# Tuning a minibinder against a peptidyl-prolyl cis-trans isomerase

The target is a peptidyl-prolyl cis-trans isomerase from Bilateria.

Target sequence: MSDEPIKKRQKNNEGAAVSPLPKGWEKRISASRGREYYINRNTGQSQWERPTAESAGTSSSSDPISVHCYHLLVKHKDSRRPSSWRTEKITRTKDEATEILKKYREEIEESSKKFETFMKLAEEFSDCSSAKRKGDLGFFKRNQMEKPFENASYALKIGELSDIVETDSGVHIIYRVA

Starting minibinder: QPLTEEEIERYYREYGGDDPAEFQRLLASYLGEENEDLYYEFRIDFNPEGSDEEYIELFREYQEVYERLRRERERQ

This is the structural model for those sequences.
């Protein structure tokens, strides 16, 4: 005998711990641990915890699967690793790093060849090892970068330069190419 | 083929110290060539604010799974 009438819930209903997964999410079995985990192929998110309808609603946006960005990083004394290929010990303050990056951003914005100017400045001045690739980070998905960096990158249109973005690594500007 | 310790250290010097997220992306992509779930799982476990030792140990744990799965596939 059936305990419940066949009044089907809509597929988009919000979930509690035992409810269907939010739209876009799928459950998988971990290859490393054999336990459940969850992915959203549309957003690129993955997590061990079962997603909730509230968090999944944001994750089900029409984000691209991945973005291709360049960045220029200026570190400061409070960066997670205050050293770089340019400088063994970085002693500038965060405010000083921000002012340096503002000048680079202004130079890029005033250029008739913004991307070329970005690449030149990144190659010469970025505190990230990607400077050897002119700031190229390649393609990345959600849940791969620190959240402020990820959010700024995904908010850019192709060909757009970000405002200054702060992460534990330092301060960045980001240029999206795909 | 598994990354040697020398290769891991080289990648870490190039990417992980200054840009742990790019390092994580490269390692995750490598793992994913054998099994898609390893790609996602490594990305979940990776902490860009973690210590150098944590990065290497995490990758070695996933390398062991990668190697086991590769050997199982080759026997089929």
């Amino acid at each position: 005998m059936s305990d419940e009438p066949i009044k089907k819930r809509q597929k988009n209903n919000e979930g509690a711990a035992v409810s269907p997964l939010p739209k876009g999410w799928e459950k998988r079995i971990s290859a490393s641990r054999g336990r459940e985990y969850y992915i959203n192929r549309n957003t690129g998110q993955s997590q061990w915890e079962r997603p909730t309808a509230e968090s999944a609603g944001t994750s089900s946006s029409s984000d691209p699967i991945s973005v291709h960005c360049y960045h220029l990083l200026v570190k400061h004394k409070d960066s997670r690793r205050p050293s770089s290929w340019r400088t063994e010990k970085i002693t500038r303050t965060k405010d000083e790093a921000t002012e340096i990056l503002k000048k680079y951003r202004e130079e890029i914005e005033e250029s008739s060849k913004k991307f070329e100017t970005f690449m030149k400045l990144a190659e010469e001045f970025s505190d990230c090892s990607s400077a050897k690739r002119k700031g190229d980070l390649g393609f990345f998905k959600r849940n791969q970068m620190e959240k402020p960096f990820e959010n700024a990158s995904y908010a850019l249109k192709i060909g757009e330069l970000s405002d200054i973005v702060e992460t534990d690594s330092g301060v960045h500007i980001i240029y999206r190419v795909a | 083929q598994p990354l040697t310790e020398e290769e891991i250290e080289r990648y870490y010097r190039e990417y992980g110290g200054d840009d742990p997220a790019e390092f994580q992306r490269l390692l995750a992509s490598y793992l994913g060539e054998e099994n898609e779930d390893l790609y996602y799982e490594f990305r979940i476990d990776f902490n860009p604010e973690g210590s150098d030792e944590e990065y290497i140990e995490l990758f070695r744990e996933y390398q062991e799974v990668y190697e086991r799965l590769r050997r199982e596939r080759e026997r089929q």

Every structure and outcome here is a computer prediction, with no laboratory measurement behind it.

## 1. D19L

The starting design, our first reference, has no reliable docked position, so its loop residue Asp19 has no assignable partner. What does D19L do to target engagement?

Prediction: Probably weaker engagement. Trading charge for a greasy side chain leaves the binder unplaced, with no contacts to explain the drop.

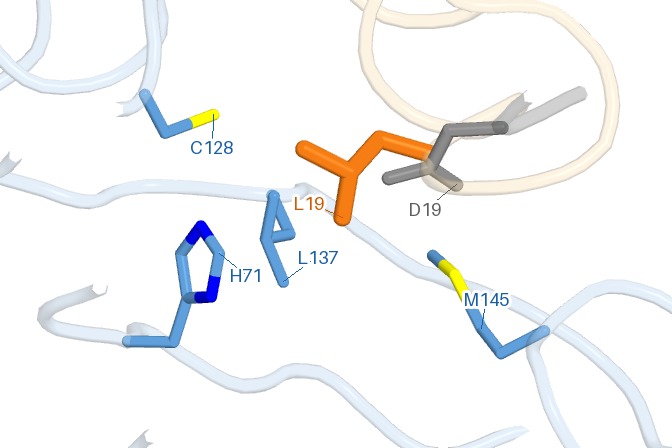
D19L near target His71, Cys128, Leu137 and Met145, with the old binder overlaid on the new pose (old side chain gray, new orange, target blue). Only one of the repeated predictions is pictured each time, with dashes for its possible hydrogen bonds; the text goes by what most predictions agree on, which may be fewer bonds.

## 2. R25L

Binder Arg25, in helix 2, likewise has no assignable contacts. What is the expected binding outcome of R25L?

Prediction: Probably diminished binding. The placement remains uncertain, so the cause is unclear.

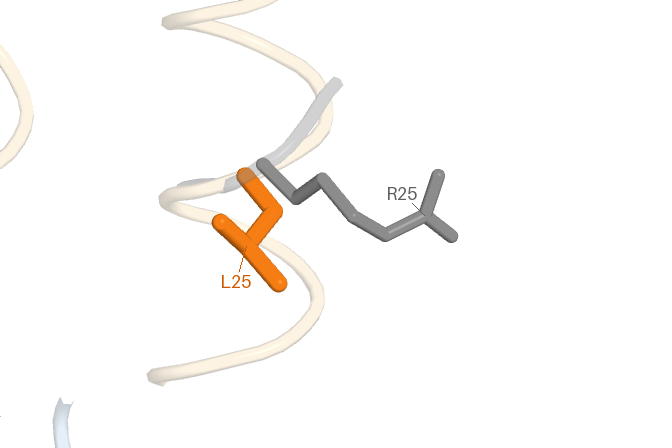
R25L, with the old binder overlaid on the new pose and no target residue close enough to draw.

## 3. D19N and E49Q

These replacements turn two binder loop acids, neither with a known partner, into neutral amides. Should we prioritize the pair?

Prediction: Yes, predicted binding rises. A pose emerges, with Asn19 grazing target Arg133 and Gln49 grazing target Glu146. Shedding negative charge may help, but neither replacement can be credited alone. This candidate becomes the reference.

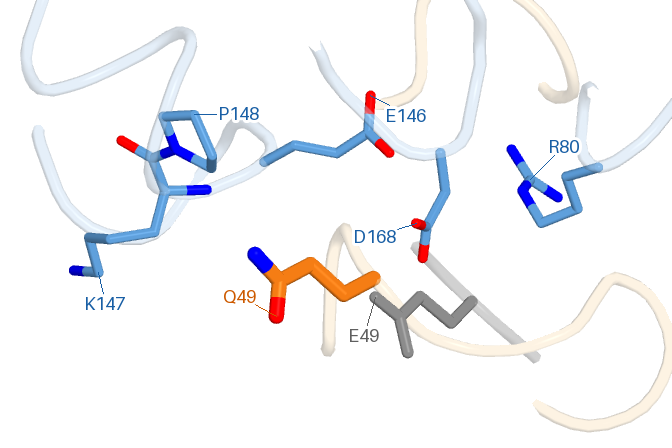
E49Q with target Arg80, Glu146, Lys147, Pro148 and Asp168.

## 4. Y40R

Binder Tyr40, in helix 3, rests against target Tyr37 and Ile39 and hydrogen-bonds to target Arg41. True or false: Y40R would outperform the reference.

Prediction: False, it is expected to underperform. The docking becomes uncertain. Arginine probably fits this nonpolar patch less well than a ring, and brings positive charge near target Arg41.

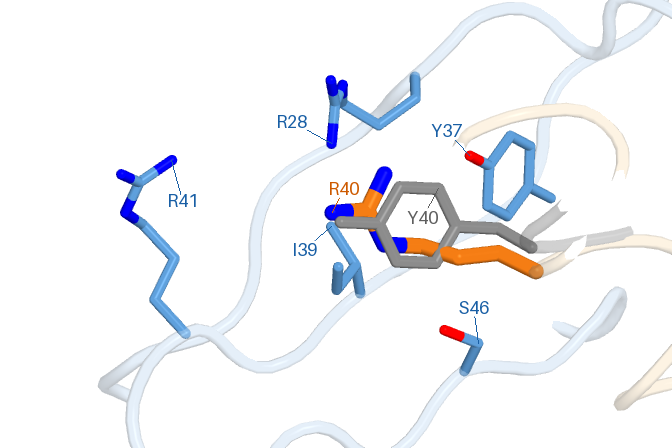
Y40R with target Arg28, Tyr37, Ile39, Arg41 and Ser46.

## 5. R43L

Binder Arg43, also in helix 3, makes no lasting contact with the target. Is binding gained or reduced with R43L?

Prediction: Gained, in the model. Leu43 only brushes target Ser46. Elsewhere, binder Ala21 settles against target Gln144 with a backbone-to-backbone hydrogen bond, while binder Asp45 stops packing against target Trp48. The benefit may come indirectly, from better seating. R43L joins the reference.

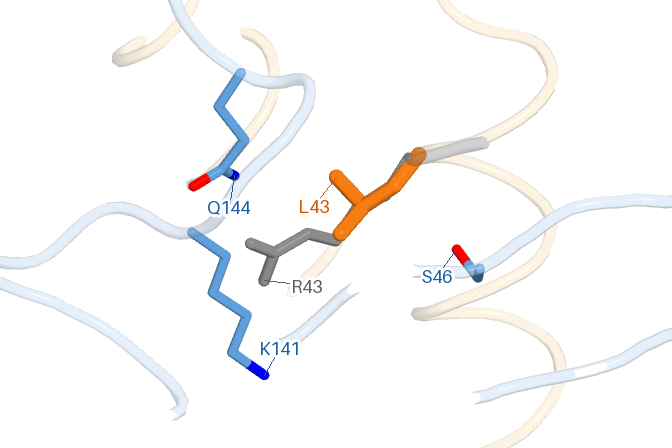
R43L with target Ser46, Lys141 and Gln144.

## 6. E14S

Binder Glu14, in helix 1, has no consistent target partner. Statement: E14S would impair recognition of the target. True?

Prediction: True, modelled recognition is severely impaired. The binder no longer docks reliably. Contacts do not explain this, though serine's lower helix propensity could contribute.

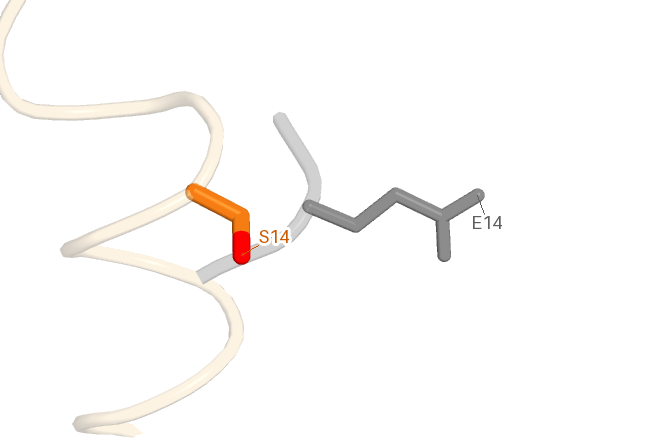
E14S, with no target residue close enough to draw.

## 7. E41D and L43E

In helix 3, binder Glu41 hydrogen-bonds to target Ser30, Ser32 and the backbone of Ala31 and Ser32, and lies against target Ser30, Tyr37 and Trp48. Binder Leu43 brushes target Ser46. What do E41D and L43E together do to engagement?

Prediction: Probably much weaker engagement. Asp41 keeps the hydrogen bonds but loses both aromatic contacts, and Glu43 forms a salt bridge with target Lys141. Binder Tyr40 lets go of target Ser46, and binder Tyr62 loses a hydrogen bond to target Arg33. Aspartate may be too short, but either replacement could be responsible.

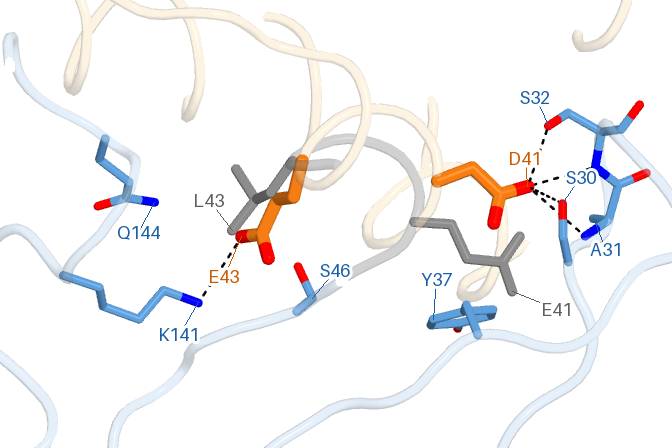
E41D and L43E with target Ser30, Ala31, Ser32, Tyr37, Ser46, Lys141 and Gln144.

## 8. I44L

Binder Ile44, in helix 3, nestles against target Tyr37, Ser46, Gln47 and Trp48. What binding outcome should we expect from I44L?

Prediction: Probably greatly diminished binding. Leu44 touches the same residues, yet binder Ala21 loses target Gln144, and binder Arg25 loses its hydrogen bond to the target's Phe139 backbone and nears the like-charged target Arg133. New links from binder Asp37 to target Tyr37 and Arg41 do not compensate. Isoleucine's branching may set how the whole binder sits.

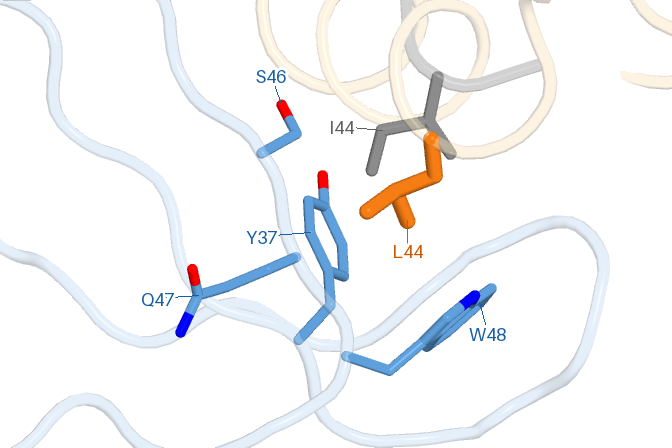
I44L with target Tyr37, Ser46, Gln47 and Trp48.

## 9. Q49D

Binder loop residue Gln49 lightly touches target Arg80 and Glu146. Does Q49D deserve priority?

Prediction: Yes, computed binding rises. Asp49 lies against target Glu146 despite their like charges, and hydrogen-bonds to the target's Lys147 backbone. Binder Arg13 and Tyr55 gain hydrogen bonds to target Arg81 and Arg80, respectively. A short side chain probably suits that backbone bond. Q49D is carried forward.

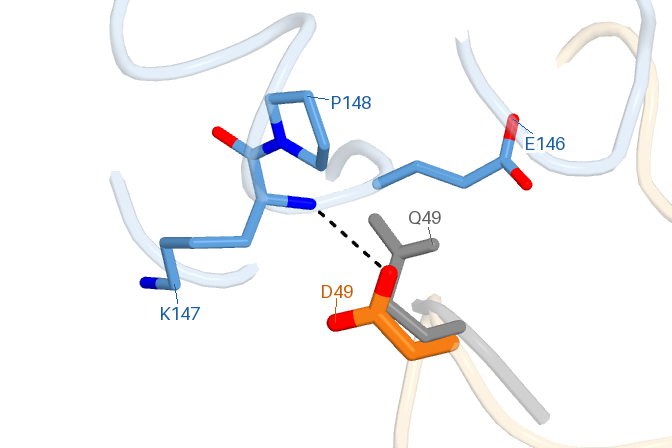
Q49D with target Glu146, Lys147 and Pro148, the old binder overlaid on the new pose.

## 10. Y12D and Y62Q

Binder Tyr12, in helix 1, grazes target Arg81, while binder Tyr62, in helix 4, leans on target Ser32. True or false: Y12D with Y62Q would beat the reference.

Prediction: False, it is expected to fall far short. No dependable pose remains. Removing two rings may cost packing within the binder or against the target, and their effects cannot be separated.

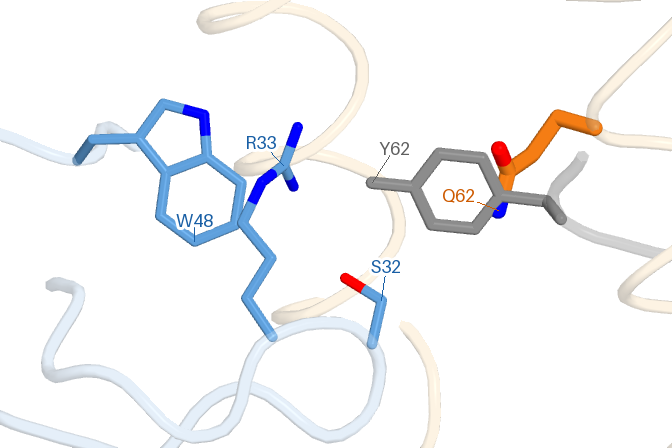
Y62Q with target Ser32, Arg33 and Trp48, the variant overlaid on the earlier pose.

## 11. Y12E

This candidate changes only binder Tyr12, the light contact with target Arg81. Is binding gained or reduced with Y12E?

Prediction: Sharply reduced, in the model. A salt bridge might seem available, but the docking becomes unreliable. Both candidates with an acid here fare badly, suggesting that the position needs nonpolar bulk.

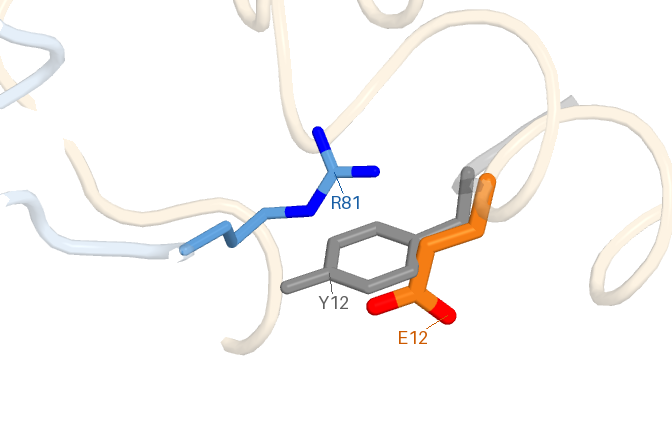
Y12E with target Arg81, the variant overlaid on the earlier pose.

## 12. D37Q and I44S

In helix 3, binder Asp37 forms a salt bridge with target Arg28, and both hydrogen-bonds to and rests on target Tyr37. Binder Ile44 sits against target Tyr37, Ser46, Gln47 and Trp48. Statement: D37Q with I44S would impair recognition. True?

Prediction: True, predicted recognition suffers badly. The binder has no settled position. The pair removes a charge and a hydrophobic anchor, and either loss might suffice.

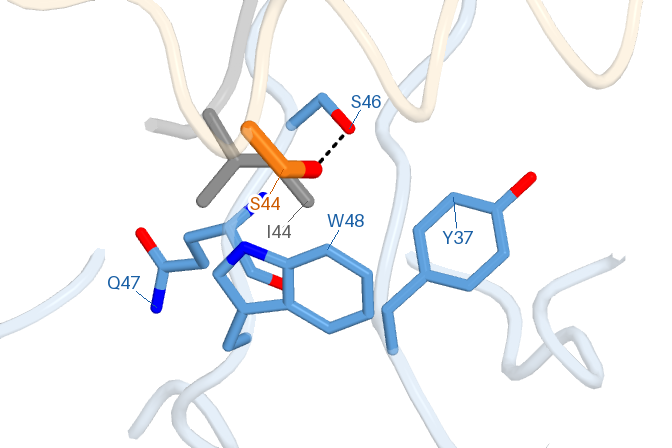
I44S with target Tyr37, Ser46, Gln47 and Trp48.

## 13. G17R

Binder Gly17, in a loop, hydrogen-bonds through its backbone to target Ser169. How does G17R affect engagement?

Prediction: Probably far weaker engagement. The backbone bond survives, but Arg17 presses against target Arg80, which likely repels it. Three binder-to-target links disappear: the Glu14 salt bridge to Lys132, and the hydrogen bonds from Asp49 to Lys147 and Tyr55 to Arg80.

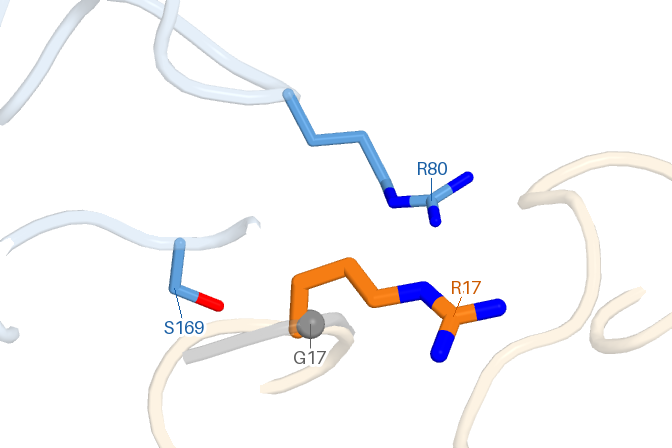
G17R with target Arg80 and Ser169.

## 14. D45S

Binder Asp45, in helix 3, forms a salt bridge with target Arg33 and a hydrogen bond with target Trp48. What is the expected outcome of D45S?

Prediction: Probably much poorer binding. Ser45 merely skims target Arg33, and new packing between binder Asp18 and target Cys128 does not make up for it. The carboxylate seems necessary to hold both partners.

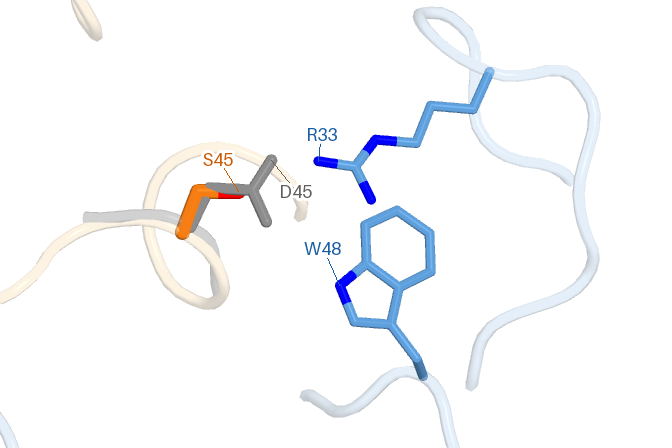
D45S with target Arg33 and Trp48.

## 15. E36L

Binder Glu36, in helix 3, forms salt bridges with target Arg28 and Arg41. Should we prioritize E36L?

Prediction: No, predicted binding falls steeply. The model cannot place the binder with confidence, probably because leucine offers the two arginines no countercharge.

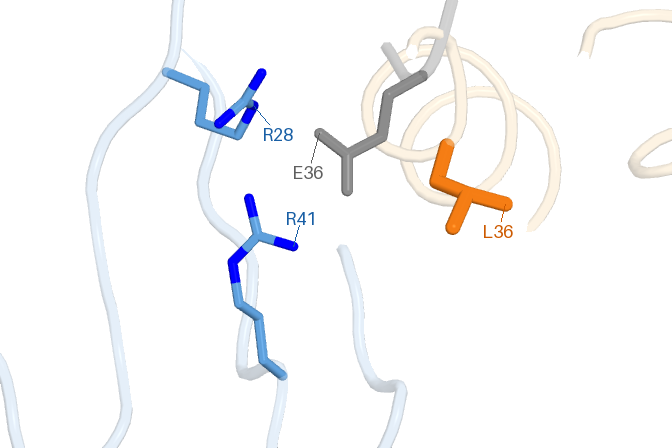
E36L with target Arg28 and Arg41, the variant overlaid on the earlier pose.

## 16. Y12L

Binder Tyr12 still makes only glancing contact with target Arg81. True or false: Y12L would outperform the reference.

Prediction: True, it is expected to do better. Leu12 touches Arg81 just as lightly. Binder Asp52 gains a salt bridge to that arginine as binder Arg13 loses its bond to it. Binder Gln24 shifts its hydrogen bond to the target's Gln144 backbone, and binder Asp49 escapes its close charge pairing with target Glu146. Leucine may preserve the nonpolar character that the acids lack while letting the binder settle. Y12L enters the reference.

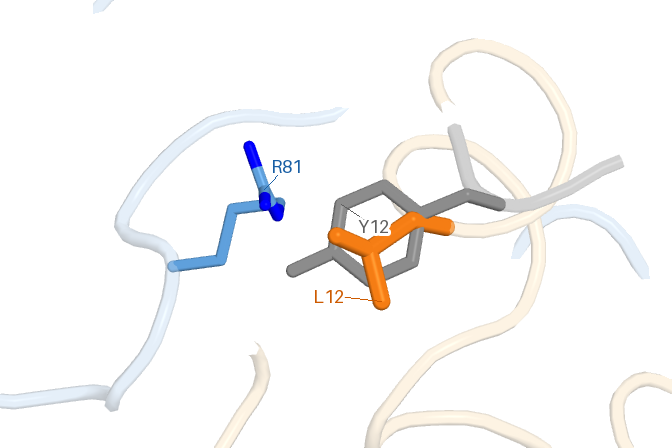
Y12L with target Arg81.

## 17. E41L

Binder Glu41 hydrogen-bonds along target Ser30, Ala31 and Ser32 and lies against target Tyr37 and Trp48. Is binding gained or reduced with E41L?

Prediction: Heavily reduced, in the model. No trustworthy pose remains. Leucine cannot make those hydrogen bonds, and the earlier Asp41 misses the rings, so the site appears to need both polarity and reach.

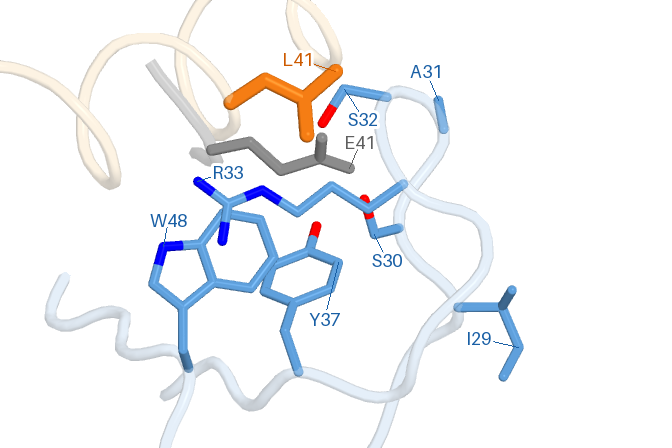
E41L with target Ser30, Ala31, Ser32, Tyr37 and Trp48, the variant overlaid on the earlier pose.

## 18. R25F

Binder Arg25, in helix 2, now grazes target Phe139 and Gln144. Statement: R25F would impair recognition. True?

Prediction: True, recognition is expected to suffer. Phe25 finds no lasting target contact. With leucine also losing ground earlier, this position may favor a long, polar side chain.

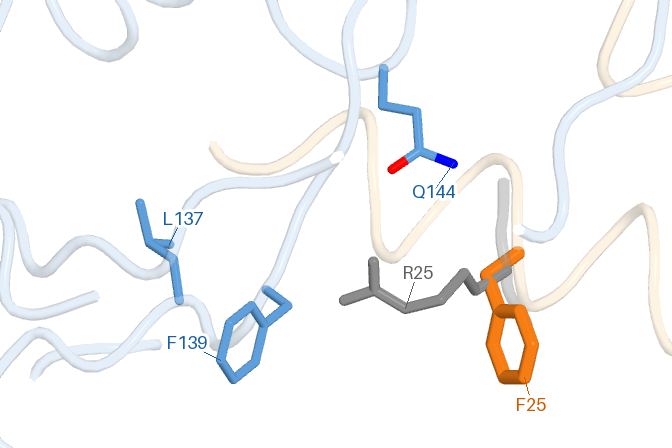
R25F with target Leu137, Phe139 and Gln144.

## What this target wants

The best design is candidate 16, carrying Y12L, D19N, R43L and E49D (by way of glutamine). It has a confidently modelled interface and is predicted to bind far better than the start.

Final sequence: QPLTEEEIERYLREYGGDNPAEFQRLLASYLGEENEDLYYEFLIDFNPDGSDEEYIELFREYQEVYERLRRERERQ

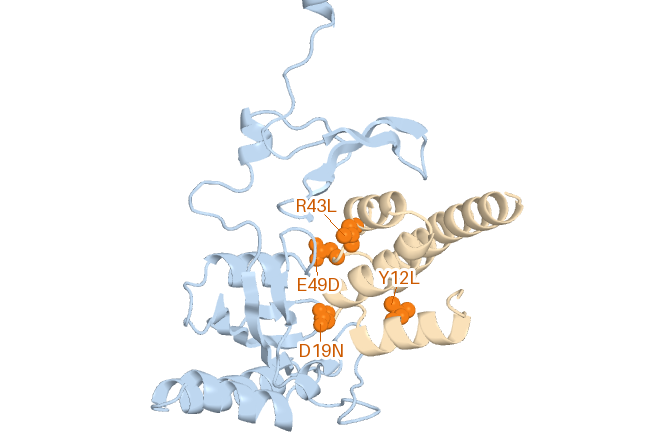
The final complex, with the target pale blue, the binder pale orange and side chains that differ from the start as orange spheres.

The predictions favor keeping helix 3 as the main anchor. Its acids Glu36, Asp37 and Asp45 meet the target's Arg28, Arg41 and Arg33, while binder Glu41 reaches the target's Ser30 to Ser32 stretch. Binder Tyr40 and Ile44 supply aromatic and branched packing around target Tyr37 and Ser46.

A second patch sets binder Pro20, Ala21, Gln24, Pro48 and Asp49 along target Asn143 to Lys147, with a short acid favored at binder position 49. Binder Asp18 pairs with target Lys75, and binder Asp52 with target Arg80 and Arg81. At the binder's margins, the predictions favor leucine at 12 and 43 and retaining Glu14, Gly17 and Arg25.

They argue against stripping charge from helix 3's acids, reshaping Ile44, putting arginine at binder position 17 or 40, an acid at 12, or a hydrophobe at 25.